A protein surface that mixes oily side chains with polar and charged groups poses a problem of exchange. A binder gains by displacing water from nonpolar atoms, but pays for any polar group that it buries without a partner. The target here, an Arcadin 1 domain-containing protein from Thermoprotei, presented such a mixture across helices, strands and loops. None of the binders was made or assayed, and all structures and outcomes were computed.

Target sequence: MSGRSVKFRAVVTNISIVDSPWGEKMVKIDLSEEREAPSTMVITSQQSELARELAPVLSQVLRSMPFFGAMSRARLPRLSLYLTEEEWDRLIERPTIGDVMEVEIARGSIKVSKS

Starting minibinder, 64 residues: MSPNKRELLQIMDEFIAAYRLYTRIEERAGGDTSARVMAEKFAVESYVRRKYARAIEILADPNN

Each round made substitutions in the best design so far and was judged against it.

In round 1, the binder was altered by R49Q, and its predicted grip on the target stayed about as it was. The substitution replaced a long, positively charged side chain in the binder's second helix with a shorter, neutral amide. Neither version could be placed reliably on the target, so no contact could explain the tie, and the starting design was retained.

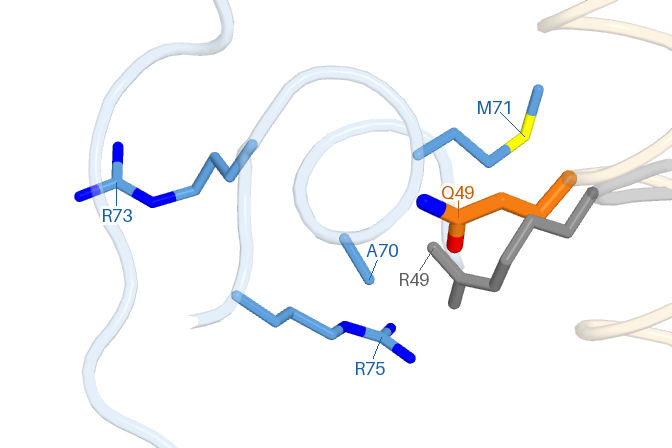
R49Q is shown with the old side chain in gray, the new one in orange, and target residues A70, M71, R73 and R75 in blue. Dashes in these pictures mark polar contacts in a single prediction; the text goes by what most predictions agree on, which may be fewer bonds.

Given L8M and I58A in round 2, the binder was expected to bind the target worse. Its first helix received a more flexible side chain, while its second lost most of a branched, nonpolar one. Either might have loosened packing, but the binding geometry remained uncertain and the effects could not be separated. Both were dropped.

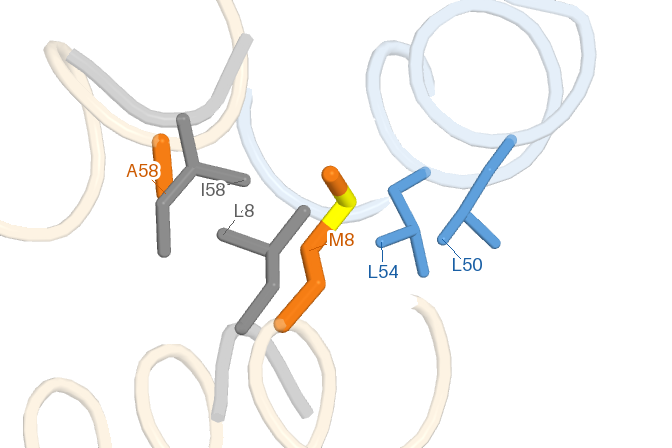
L8M and I58A are shown with target L50 and L54, the old binder superimposed on the new pose.

Round 3 examined K5W and N64V, which together impaired predicted binding. A lysine early in the binder's first helix became a bulky aromatic residue, and the polar residue ending the chain became nonpolar. Added hydrophobicity was evidently not enough in itself, although no dependable model of the complex showed why. The pair was discarded.

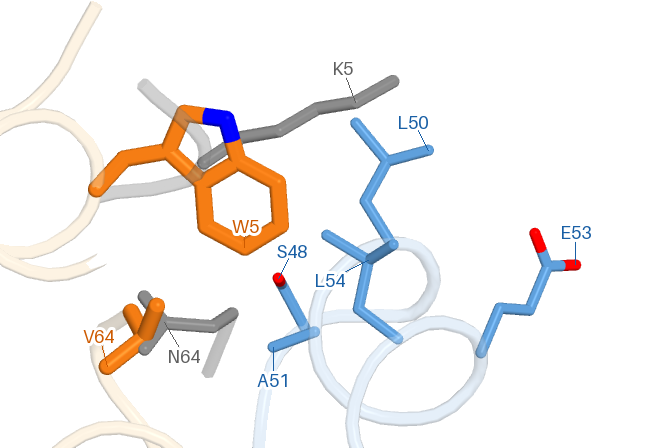
K5W and N64V are shown with target S48, L50, A51, E53 and L54.

The substitution set in round 4, Y19V and A60P, underperformed the best design so far in the calculations. Valine removed an aromatic ring from the binder's first helix, and proline removed a backbone hydrogen-bond donor at the end of its second. Both residues tend to suit helices poorly, a possible explanation in the absence of trustworthy contacts. Neither was kept.

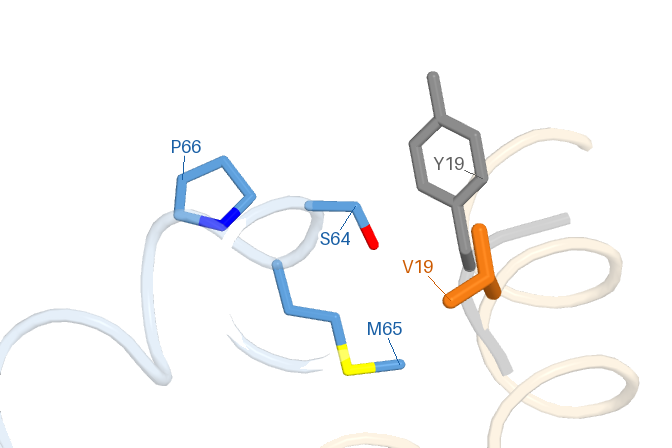
Y19V is shown with target S64, M65 and P66.

With F42R installed in round 5, the design was predicted to be a roughly equivalent binder. Exchanging a nonpolar ring for a positive charge in the binder's second helix was a large chemical change, though both side chains were bulky. The binder still lacked a well-defined position on the target, and phenylalanine stayed.

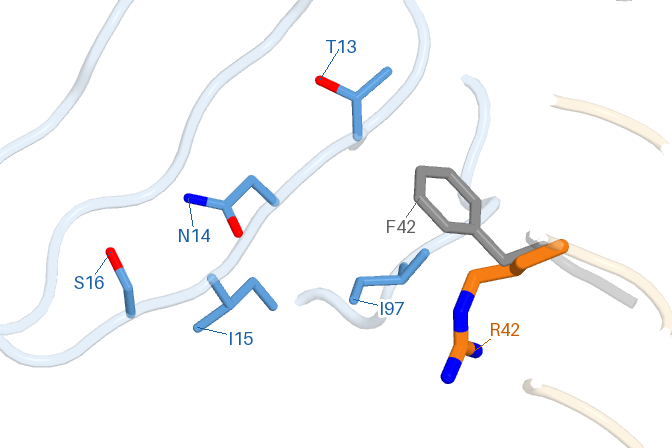
F42R is shown with target T13, N14, I15, S16 and I97.

Against the best design so far, L8T and S34W in round 6 lost on computed binding. Threonine put a small polar side chain into the binder's first helix, and tryptophan put a large ring system into the loop between its helices. The loss could not be traced to either substitution or to any contact, and both were set aside.

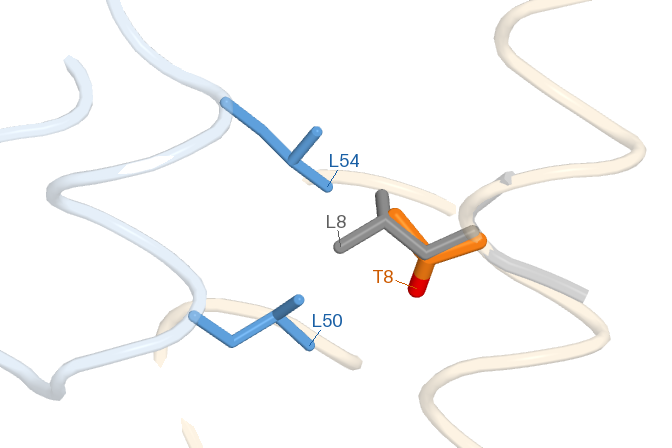
L8T is shown with target L50 and L54, the old binder overlaid on the new pose.

Round 7 altered the binder by A35E, leaving its modelled grip about the same. A methyl group near the start of the binder's second helix gave way to a longer, negatively charged side chain. How either version sat on the target was unresolved, and alanine was retained.

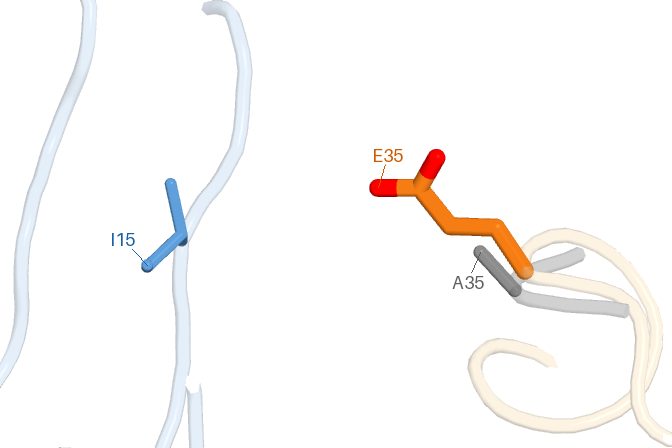
A35E is shown with target I15, the old binder superimposed on the new pose.

When the binder was given D61G in round 8, it was predicted to bind worse. Glycine removed a negative charge from the binder's tail and allowed the backbone more freedom. This may have frayed the end of the neighboring helix, but no reliable complex supported that inference. Aspartate stayed.

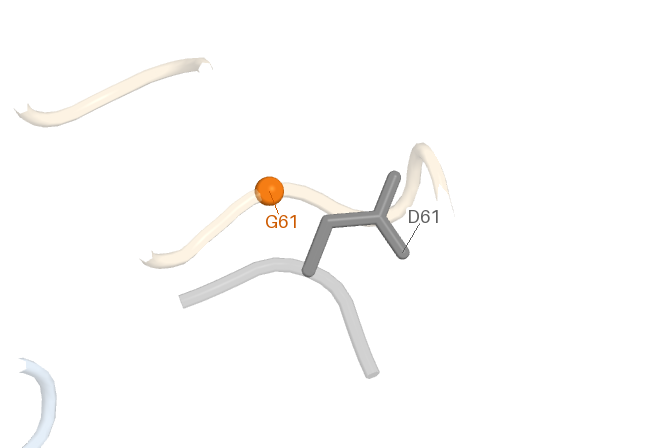
D61G is shown with no target residue near enough to be drawn.

Round 9 looked at F42Y, which scarcely moved predicted binding and was not adopted. Tyrosine preserved the ring and added a hydroxyl at its tip. Phenylalanine, arginine and tyrosine thus fared alike at binder position 42, although ties among designs with no settled placement said little about what that position preferred.

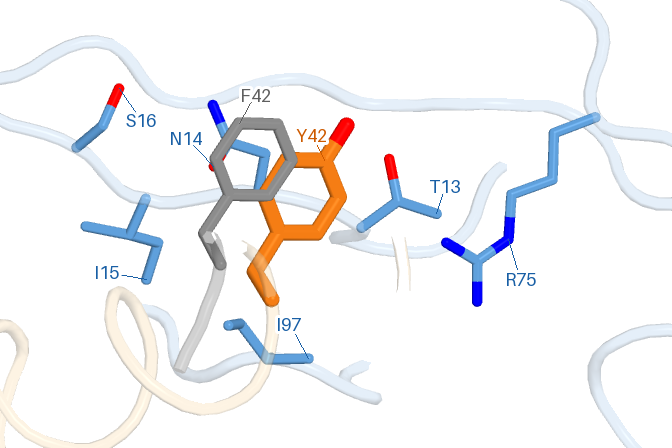
F42Y is shown with target T13, N14, I15, S16, R75 and I97.

The substitution in round 10, P62Q, fell short of the best design so far in computed binding. Proline restricts the backbone, so glutamine may have made the binder's tail more mobile, as glycine might have done next door. Contacts again offered no explanation, and the starting design stood.

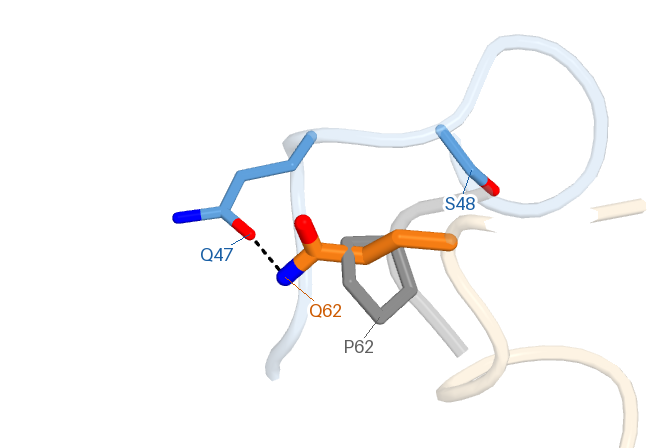
P62Q is shown with target Q47 and S48.

With L8V and E45I installed in round 11, the design was predicted to be a superior binder, and it became the best design so far. Unlike its parent, it could be positioned on the target with confidence. In the binder's first helix, V8 rested against target L54, while I45 in the second helix met target F67 and I97.

Burying a glutamate among such nonpolar neighbors would strip water from its charge without compensation, whereas isoleucine would match them. Valine, meanwhile, kept binder position 8 nonpolar while shortening it. Because the substitutions arrived together, neither could be given the credit alone.

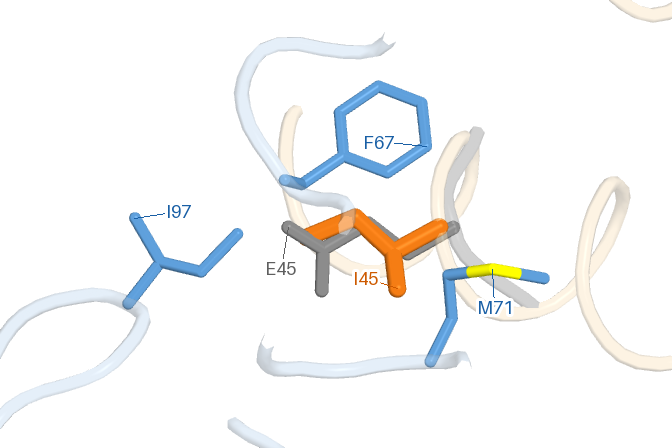
E45I is shown with target F67, M71 and I97.

Against this new best design, A35W in round 12 roughly tied on predicted binding. The binder's alanine had touched target V27 and W88. Tryptophan kept these, reached target I17, K25, M26 and E85, and made a backbone hydrogen bond to target D89. Elsewhere, binder Y19 gained target F67, and binder F42 gained target I17 and W88. However, binder Y22 lost target P66, and binder M38 lost target I15 and T96. The gains and losses plausibly cancelled, and alanine was kept.

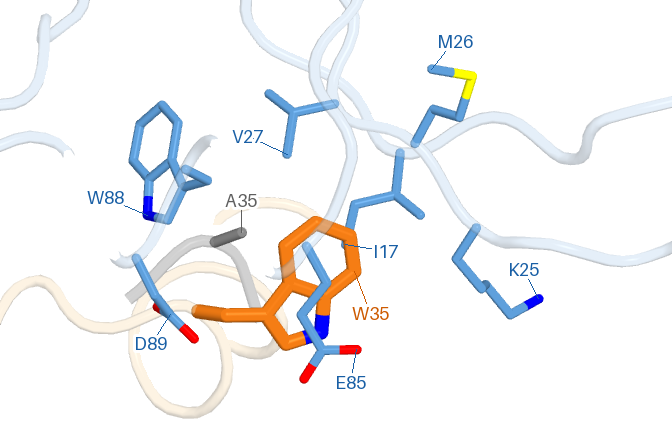
A35W is shown with target I17, K25, M26, V27, E85, W88 and D89.

In round 13, the binder was altered by A35M, and its computed grip was essentially unchanged. Methionine extended alanine's contacts to target I17, K25 and E85, with a backbone hydrogen bond to target D89. Binder F42 again gained target I17 and W88, and binder R49 formed a hydrogen bond to target N14. Yet binder Y22 and M38 lost the same partners as with tryptophan, suggesting that bulk here redistributed the packing without improving it. Alanine remained.

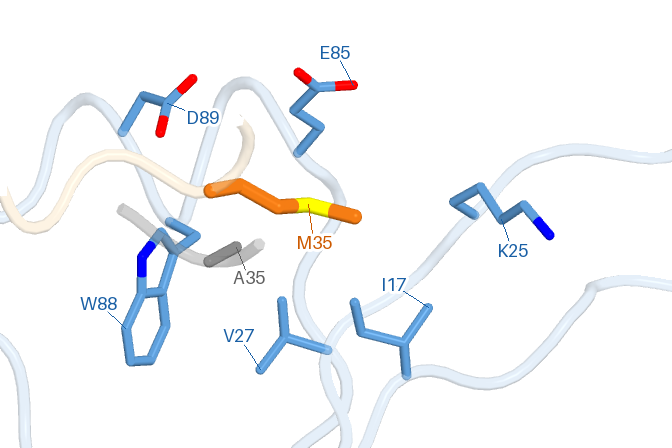
A35M is shown with target I17, K25, V27, E85, W88 and D89.

Given R36F in round 14, the binder was expected to bind the target better, and the substitution was carried forward. Arginine in the binder's second helix had only grazed I17, on a target strand, whereas phenylalanine lay against it. A nonpolar ring probably covered that isoleucine more favorably than a flexible, charged chain could. The gain came even though binder R49 lost a hydrogen bond to the backbone of target A70.

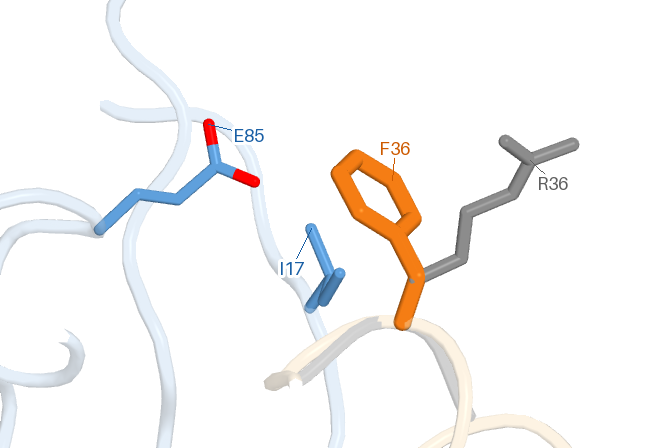
R36F is shown with target I17 and E85.

Round 15 examined F15M, which improved predicted binding and was kept. Phenylalanine in the binder's first helix had contacted target L58, V61, L62 and M65, and methionine retained all but L62. Meanwhile, binder I16 came against target V61, and binder A55 and I56 reached target L58. The slimmer, more adaptable side chain may have let both binder helices settle onto the target helix, so that the benefit appeared at other positions.

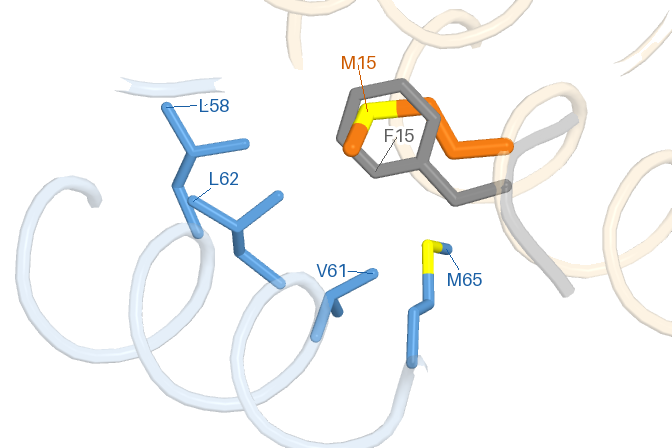
F15M is shown with target L58, V61, L62 and M65.

The substitution in round 16, I16Y, underperformed the best design so far in modelled binding and was rejected. The binder's isoleucine had nestled against target V61, but tyrosine merely brushed target M65. Binder M15 gained target L62, and binder Y22 gained target P66. Farther away, binder T33 lost its hydrogen bond to target R94, and binder A39 and F42 parted from target S16 and I15, respectively. The larger ring perhaps shifted the binder at the expense of these distant contacts.

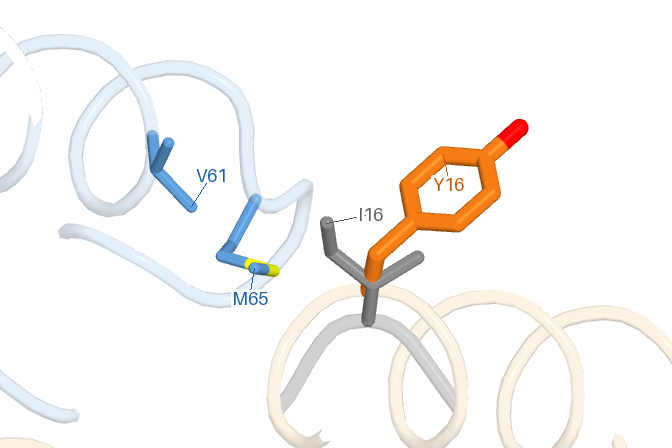
I16Y is shown with target V61 and M65.

With F42S installed in round 17, the design was predicted to be a superior binder, and the substitution was adopted. The binder's phenylalanine had covered target T13, N14, I15, T96 and I97, a partly polar patch. Serine still touched target I15 and I97, and it formed hydrogen bonds to target N14 and the backbone of I15. Its short hydroxyl-bearing side chain probably satisfied polar groups that the ring could only cover. Arginine and tyrosine can also form hydrogen bonds, but they are much larger, and their ties had come in a design with no settled placement.

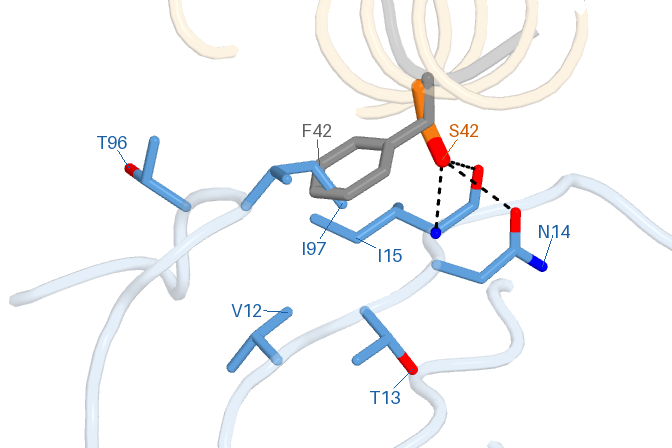
F42S is shown with target V12, T13, N14, I15, T96 and I97.

The best design overall carried L8V, F15M, R36F, F42S and E45I. It ranked far above the start in predicted binding, and its interface was modelled with confidence.

Final sequence: MSPNKREVLQIMDEMIAAYRLYTRIEERAGGDTSAFVMAEKSAVISYVRRKYARAIEILADPNN

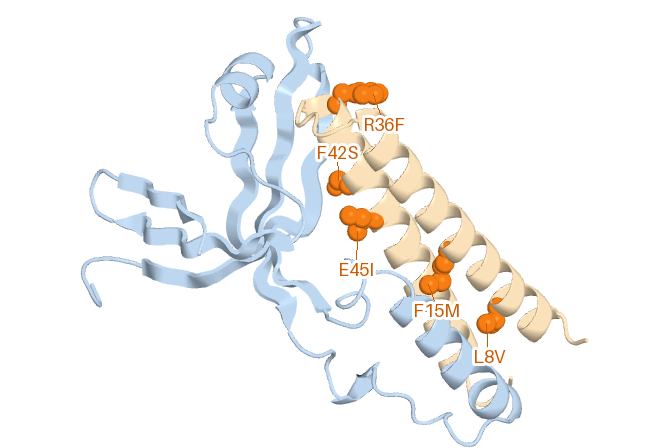
The whole final complex is shown with the target in pale blue, the binder in pale orange, and side chains that differ from the start as orange spheres.

For this target, the predictions favored a broad nonpolar face with carefully placed polar groups. Binder V8, M12, M15, I16, A55, I56 and L59 covered the target's helical stretch from L50 to V61, with methionine and isoleucine preferred over the aromatic rings tried at positions 15 and 16. Binder Y19, I45, V48 and Y52 supplied aromatic or branched side chains to the target loop from M65 to S72, and I45 also reached target I97. Along the target's strand, the calculations favored a nonpolar ring at binder position 36, facing target I17, and a small hydrogen-bonding side chain at binder position 42, facing target N14 and I15.

Other polar contacts completed the modelled interface, although their individual worth was not established. Binder K5 formed a salt bridge with target E53, and binder T33 hydrogen-bonded to target W88 and R94. Binder R49 bonded to the backbone of target A70, M71 and R73, despite the nearby like charge of target R75. The predictions gave no reason to enlarge binder A35, and they discouraged replacing D61 or P62 in the binder's tail with more flexible residues. More tentatively, they argued against a charge at binder position 45, where the target offered nonpolar partners.